Q: The target is a YkgJ family cysteine cluster protein from Azospirillum: MGEAKRQTGRTKRIVVGTCSGCTLCCVVPAIEEFQKPPFSHCLQICDAGCAIHRAEERPEVCSGFRCRYIQAHEYGSDERHILPHPLQAGAYAFEPLDSGLMVLCVDPARPYAWKETSLVPFLATFVEAGFTLHIVDRGYNFPLRTLDHLGEIVARDYVEGARLMGKPPNIPGYIGSVRDV

The starting minibinder is: MSIAEKIIEKLEKIIEKIEEKGGSAKMEVEELEPEDEDEPSEVIEVMLKDKNGRIKFVEFFFIRKDERVSALPFSFSSGEDVLEFLDEKLKKL

A model of the two together, with the target as the first chain:
């Protein structure tokens, strides 16, 4: 077993600024072309990520997508200094084009992990700037525009609350575009 | 005092006022190792909560060695504009 020599000992599988084998954006969205439901395994996932990443038949929802973490590192923005890697955070964020929205897509296997990371203050700055947030988690989409509501989402399991209230799941069909489900 | 020290000092006064009202705050300062002069050398994160635990203010300040400052999500023309912004926030407390 290799031992960490510095900050990378527990995160040695992550290369800063790269996907590092993260497939969260392959699991979370629905993909109509494959009849893939949201929050389900995509059959194109392989050891290195998406097996059809550069293939001509790849769905439009998948092509060209970059989560906010990857985008920040590719553009060299200051955000790269505060955004956690999605494998560490259990979630990824992105801004749909021309929308005024910021979307957080939560890993259904680790639904609470992001709440202990710098994603919370990061998302809060977008609420302060007037963005609408969408927290997409385990079959639900929680739109919000206030810091109070963000704080309530962070402090509680809103998915379990919605289930107890008998509310049906409400997942948009895609996380990387503005198309409806 | 450096612009970073001035920002921290004003944030400490804001935090003190929030805590007097029963709120809480977290401020983290992280030193970075920039590859060139255009990259920040220091990040300041602050989050303020009221007495009910509700988030009331969040900001990140990215400070460069030549004392230029950027922030999330708002833009400031200078470090002096950041200090003025913080003074205005303190007055409203």
């Amino acid at each position: 077993m290799g031992e960490a020599k510095r900050q990378t000992g527990r995160t040695k599988r992550i290369v800063v600024g790269t996907c590092s084998g993260c497939t969260l954006c392959c699991v979370v969205p629905a993909i109509e072309e494959f009849q893939k439901p949201p929050f389900s395994h995509c059959l194109q996932i392989c050891d290195a990520g998406c097996a059809i990443h550069r293939a001509e038949e790849r769905p439009e929802v998948c092509s060209g997508f970059r989560c906010r973490y990857i985008q920040a590192h590719e553009y060299g923005s200051d955000e790269r200094h505060i955004l956690p890697h999605p494998l560490q955070a259990g979630a990824y964020a992105f801004e749909p084009l021309d929308s005024g929205l910021m979307v957080l897509c939560v890993d259904p296997a680790r639904p609470y992990a992001w709440k202990e990371t710098s994603l919370v203050p990061f998302l809060a700055t977008f609420v302060e700037a007037g963005f609408t947030l969408h927290i997409v988690d385990r079959g639900y989409n929680f739109p919000l525009r206030t810091l109070d509501h963000l704080g309530e989402i962070v402090a509680r399991d809103y998915v379990e609350g919605a289930r107890l209230m008998g509310k049906p799941p409400n997942i948009p069909g895609y996380i990387g575009s503005v198309r409806d489900v | 005092m450096s612009i970073a020290e001035k920002i921290i000092e004003k944030l400490e006064k804001i935090i003190e006022k929030i805590e007097e009202k029963g709120g809480s705050a977290k401020m983290e300062v992280e030193e970075l190792e920039p590859e060139d002069e255009d990259e920040p050398s220091e990040v300041i994160e602050v989050m303020l909560k009221d007495k009910n635990g509700r988030i009331k203010f969040v900001e990140f300040f990215f400070i460069r060695k030549d004392e230029r400052v950027s922030a999330l999500p708002f833009s400031f023309s200078s470090g002096e504009d950041v200090l003025e912004f913080l003074d205005e926030k303190l007055k409203k407390l």

A: All structures and binding changes discussed here are computed predictions, not laboratory measurements.

Q: The first candidate edits the binder with V43→A, E45→M and L72→E. On the target, V43 grazes H81 and I82, E45 rests on P121, and L72 lies against E79, I82 and T125. Would it bind less well than the starting baseline?

A: Yes, far less well by prediction, with no reliable docking. L72→E may put a charge against the target's greasy I82 and acidic E79, though the edits cannot be separated.

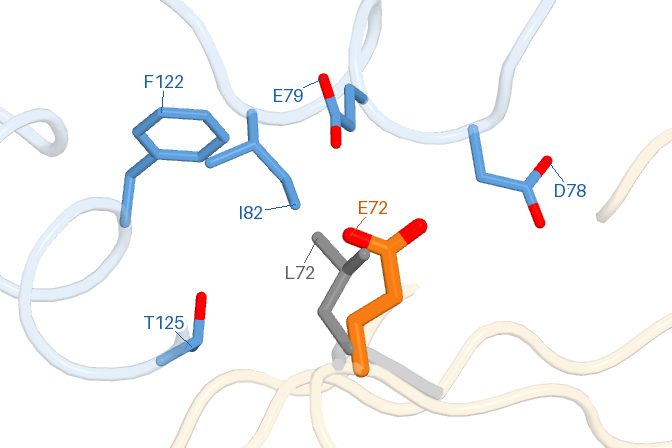
L72→E near the target's E79, I82 and T125, with the old side chain gray, the new one orange and target residues blue. Only one of the repeated predictions is pictured each time, with dashes for its possible hydrogen bonds; the text follows the consensus of the predictions, so the two can differ.

Q: Take E39→T and F62→W. Loop residue E39 forms a salt bridge with the target's R80, and strand residue F62 contacts its D78 and I82. What happens to binding?

A: Predicted binding decreases, and the placement becomes uncertain. Threonine cannot supply the charge, and tryptophan may be too bulky.

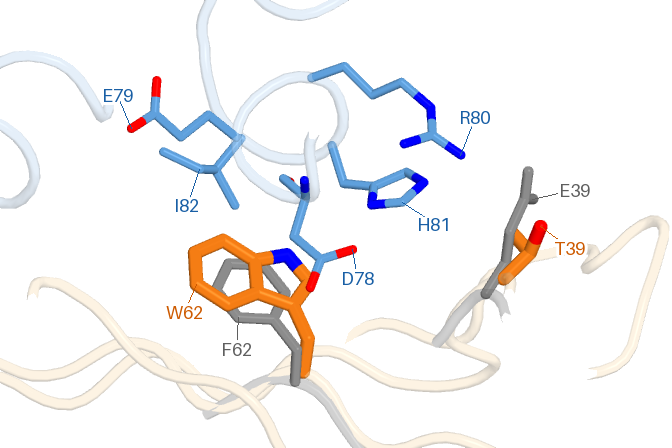
F62→W and E39→T beside target residues D78, R80 and I82.

Q: Could I55→M with F60→A boost affinity? Loop residue I55 touches the target's L147, while strand residue F60 nestles among its I82, P121, F122 and T125.

A: No, predicted binding falls. M55 reaches both L147 and L150, but A60 only brushes I82 and T125, and neighboring contacts shift. Losing the ring probably leaves a hydrophobic patch unfilled.

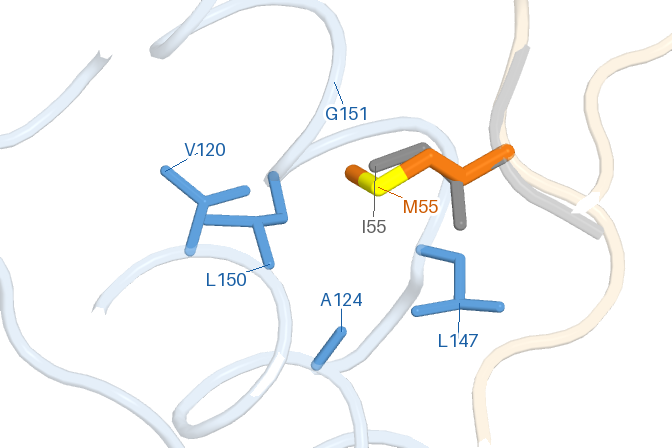
I55→M near the target's L147 and L150.

Q: Next come I55→Q and P73→S, where loop residue P73 rests on the target's T125 and A129, and I55 on its L147. True or false: this outperforms the baseline.

A: False, it is predicted to underperform badly, without a dependable pose. Both edits make nonpolar contacts polar, and losing proline may also slacken the loop.

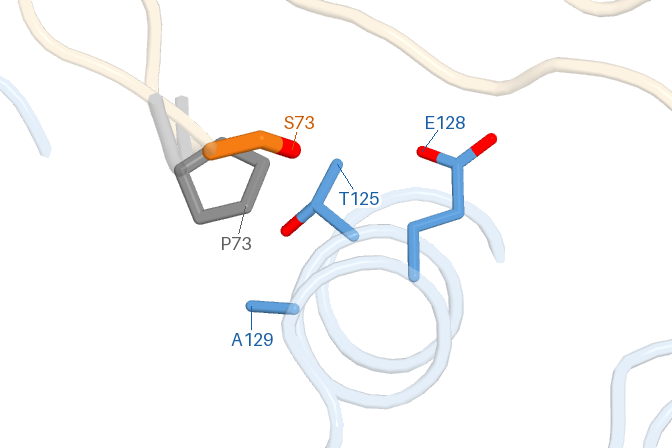
P73→S, overlaid on the earlier pose, beside the target's T125, E128 and A129.

Q: E19, in the binder's first helix, has no lasting target contact, and strand residue F57 skims the target's E128 and L147. Does a candidate with E19→K and F57→W lose affinity?

A: No, it gains predicted affinity and becomes the baseline. K19 makes no lasting contact either, and W57 skims the same residues, so the contacts do not explain the gain.

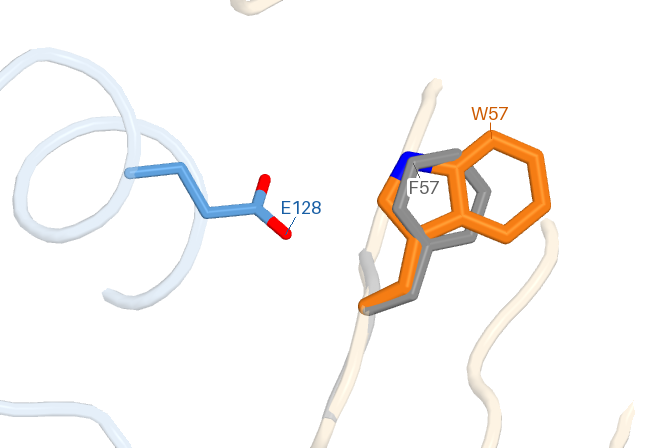
F57→W beside the target's E128.

Q: Strand residue E30 lightly touches the target's H81, and loop residue R54 its D148. With E30→L and R54→K, is binding tightened or loosened?

A: Tightened, the model suggests, so both edits join the baseline. L30 brushes R13 and H81, while K54 settles against D148. Lysine may fit that acidic neighbor better than arginine does, although L30 could share the credit.

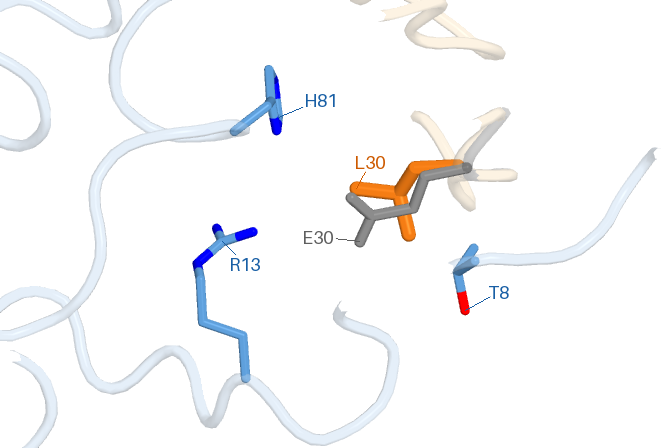
E30→L near the target's T8, R13 and H81, with the old binder overlaid on the new pose.

Q: Loop residue E33 has no steady target contact, and W57 grazes the target's E128 and L147. Would E33→D with W57→F bind less well than the baseline?

A: Yes, much less well in the prediction. D33 still has no steady partner, and F57 grazes only E128. That small difference hardly explains so large a drop.

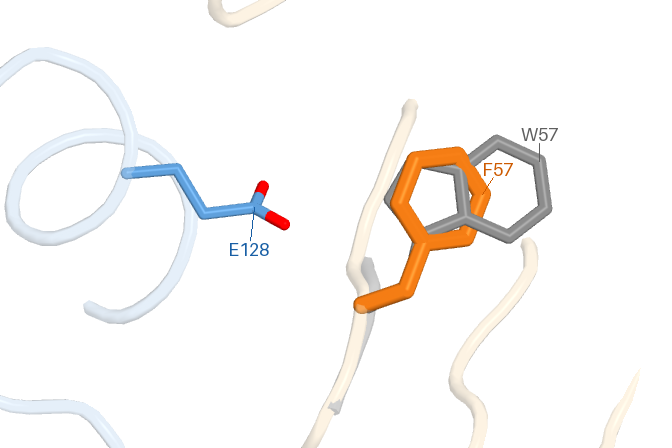
W57→F next to the target's E128.

Q: Consider E12→Q and M47→L. Helix residue E12 brushes the target's E3 and A4, and strand residue M47 lies on its P121. What happens to binding?

A: Computed binding decreases. Q12 loses its light contacts and L47 scarcely reaches P121, while binder F60 slips from F122 and P73 from E128. Methionine's longer, flexible chain may suit the distance better.

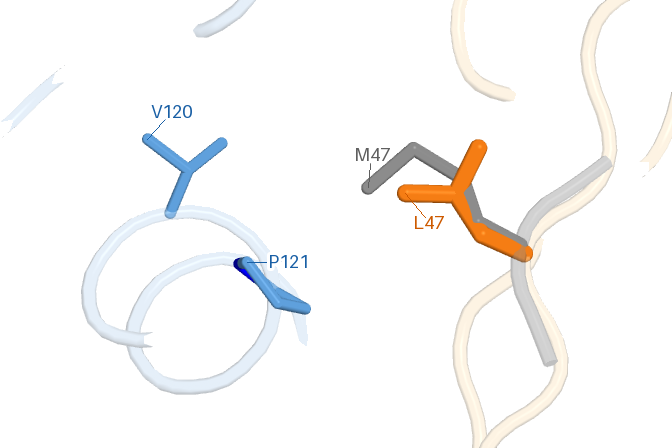
M47→L by the target's V120 and P121.

Q: Could E39→S, K54→I and F60→L boost affinity? E39 pairs with the target's R80, K54 meets its D148, and F60 covers its I82, P121, F122 and T125.

A: No, predicted binding drops sharply, with no trustworthy pose. Removing charges that complement the target while shrinking the central ring plausibly costs too much at once.

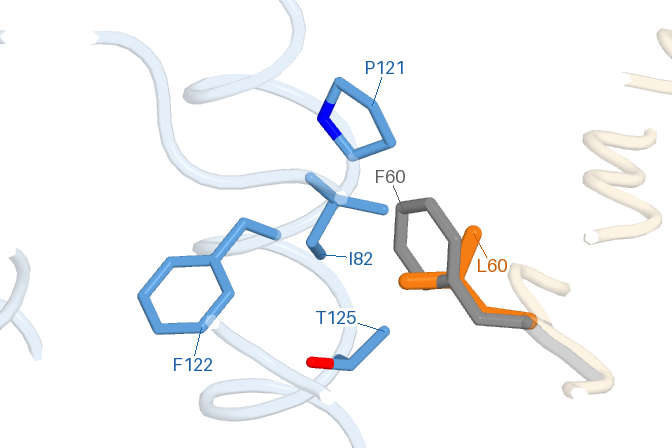
F60→L among the target's I82, P121, F122 and T125.

Q: Now I18→V, at a helix position without steady target contact, joins W57→F, at the fringe of the target's E128 and L147. True or false: this beats the baseline.

A: False, it is predicted to underperform. V18 makes no steady contact and F57 keeps both light touches. The recurrence of W57→F raises suspicion, but the contacts offer no reason.

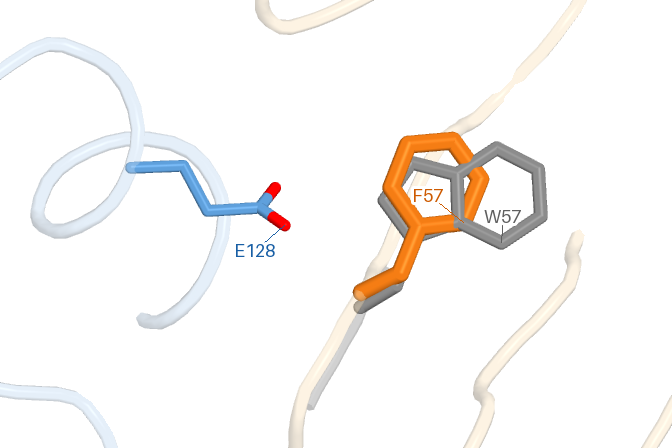
W57→F with the target's E128 alongside.

Q: Does K19→W with F60→Y lose affinity? K19 has no stable target partner, while F60 sits against the target's I82, P121, F122 and T125.

A: Yes, predicted affinity is lost. W19 finds no partner, and Y60 keeps I82, P121 and T125 but loses F122. The added hydroxyl may suit this largely nonpolar site poorly, though W19 could contribute.

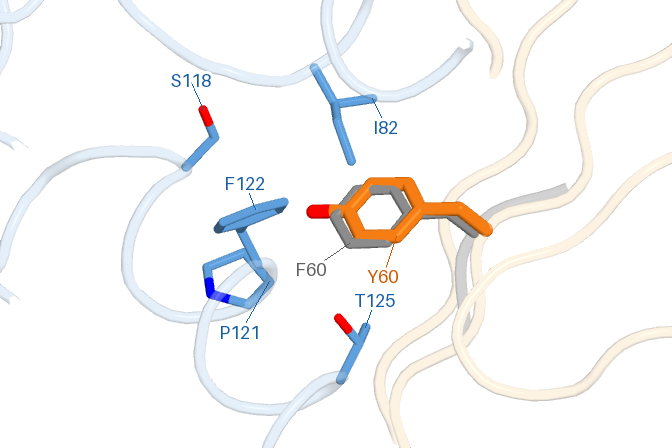
F60→Y amid the target's I82, S118, P121, F122 and T125.

Q: I55 touches the target's L147, and F74 now just skims its E128. Strand residue V58 contacts its P121, A124 and T125, with a backbone hydrogen bond to E128. With I55→V, V58→Q and F74→G, is binding tightened or loosened?

A: Greatly loosened, by prediction, with no reliable placement. Glutamine probably fits poorly where compact, nonpolar valine lies against the target helix, and the other edits remove hydrophobic bulk.

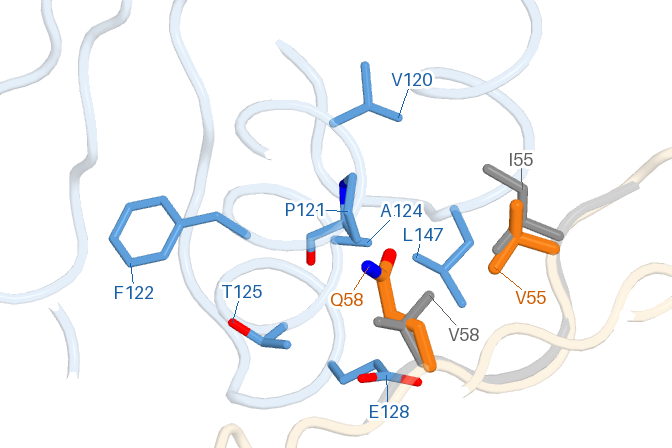
V58→Q and I55→V, overlaid on the earlier pose, near the target's P121, A124, T125, E128 and L147.

Q: Helix residue E5 has no lasting target contact, and strand residue V29 grazes the target's K5 and Q7. Would E5→Y with V29→D bind less well?

A: Yes, the predicted loss is large. Neither new residue holds a contact, and binder F60 loses F122. Aspartate is poorly suited to strands, so it might disturb the binder's sheet.

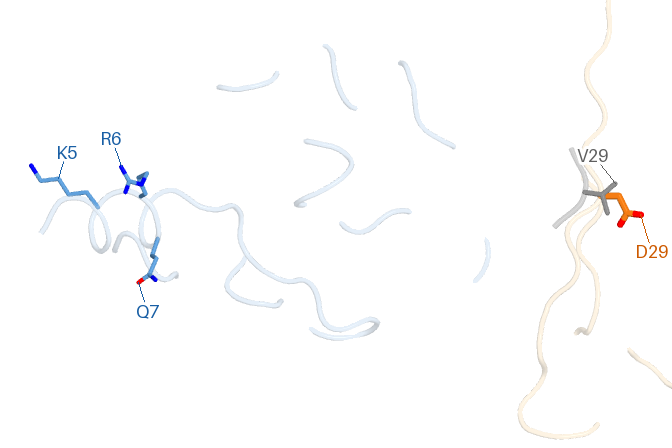
V29→D near the target's K5, R6 and Q7.

Q: What happens to binding with E12→K and K19→A? In that helix, E12 brushes the target's E3 and A4, while K19 has no steady partner.

A: Modelled binding decreases. Neither replacement makes a steady contact, and binder F60 again loses F122. The effect may be indirect, as the contacts give little explanation.

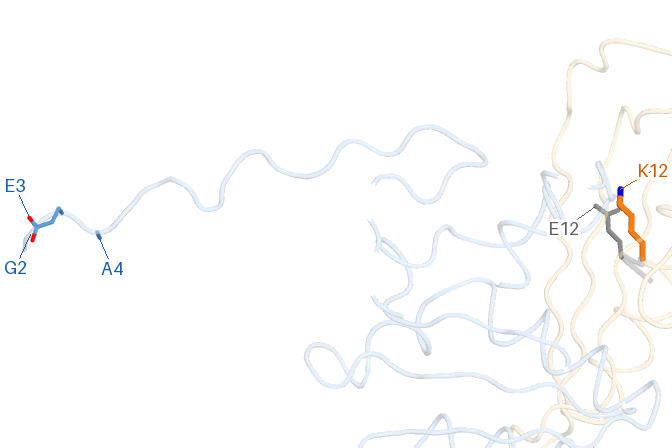
E12→K near the target's G2, E3 and A4.

Q: Could I18→V, E45→M and F74→H boost affinity? I18 has no steady contact, strand residue E45 rests on the target's P121, and loop residue F74 skims its E128.

A: Yes, predicted binding rises, making this the baseline. M45 keeps the P121 contact, while V18 and H74 have no steady partners. Methionine may suit proline's nonpolar ring better than glutamate does, but no edit is isolated. Both E45→M and I18→V appeared in losing candidates, which suggests their companions caused those losses.

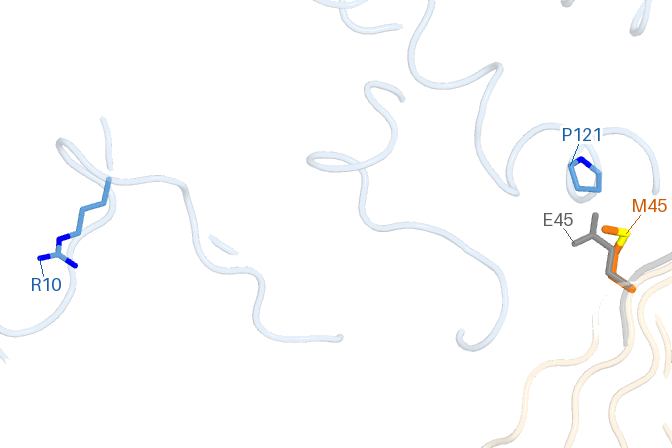
E45→M near the target's R10 and P121.

Q: Take V58→E and L72→Q. V58 lies on the target's P121, A124 and T125 and bonds through its backbone to E128, while L72 now rests on T125. True or false: this outperforms the baseline.

A: False, it is predicted to do far worse, with no dependable docking. Both nonpolar contacts turn polar, and E58 may also repel E128. This echoes the earlier losses involving polar residues at these positions.

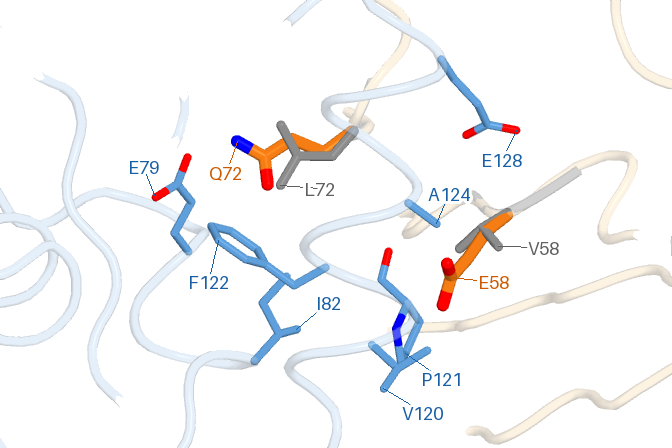
V58→E and L72→Q, overlaid on the earlier pose, near the target's E79, I82, P121, A124 and E128.

Q: Strand residue S41 has no lasting target contact, and W57 grazes the target's E128 and L147. Does S41→D with W57→F lose affinity?

A: Yes, predicted affinity falls. D41 finds no partner, F57 keeps the light touches, and binder M47 loses P121. Every candidate restoring F57 fares worse, which points toward tryptophan, although another edit always comes with it.

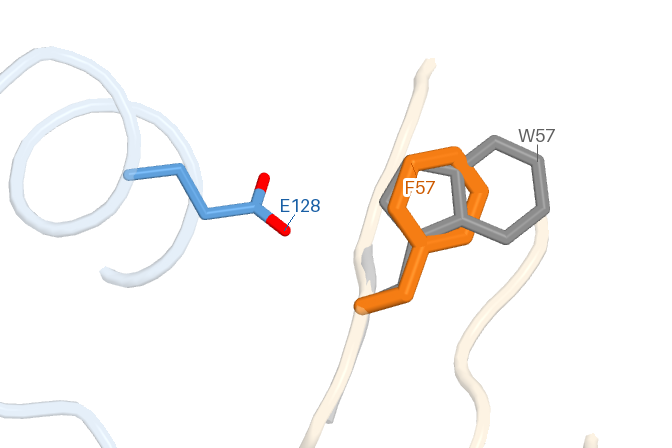
W57→F close to the target's E128.

Q: Which design comes out best overall?

A: The one carrying I18→V, E19→K, E30→L, E45→M, R54→K, F57→W and F74→H. It is predicted to bind far better than the start, with a confident interface in which K54 forms a salt bridge with the target's D148.

Its sequence is: MSIAEKIIEKLEKIIEKVKEKGGSAKMEVLELEPEDEDEPSEVIMVMLKDKNGKIKWVEFFFIRKDERVSALPHSFSSGEDVLEFLDEKLKKL

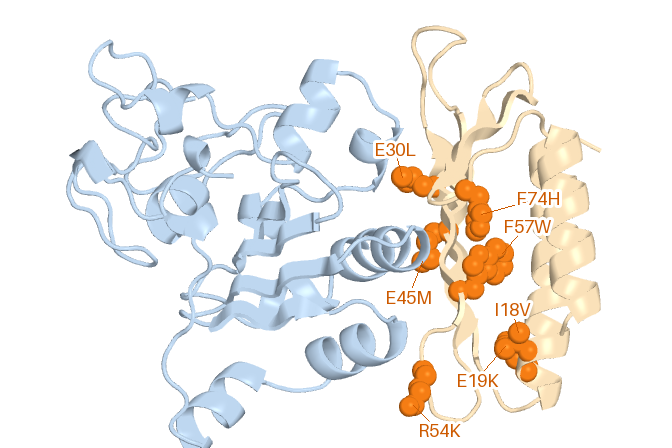
The whole final complex, with the target pale blue, the binder pale orange and side chains that differ from the start as orange spheres.

Q: What does this target want from a binder?

A: The predictions favor a sheet presenting nonpolar side chains to the target's helices. Binder F60 covers I82, P121, F122 and T125, and compact V58 sits on P121, A124 and T125 while its backbone bonds to E128. Methionines at binder positions 45 and 47 meet P121. Binder F62 contacts I82, L72 and P73 contact T125, I55 contacts L147, and L32 and P40 contact H81. Tryptophan appears preferable at 57, for unclear reasons.

Around that core, the predictions favor complementary charges: binder E39 with target R80, K54 with D148, and R64 with D78, which also takes a hydrogen bond from binder S70.

They argue against polar residues at binder positions 55, 58, 72 and 73, replacing F60, enlarging F62, shortening M47, removing the charge at 39, and aspartate at 29. Since every candidate combines edits, each single-position preference remains an inference.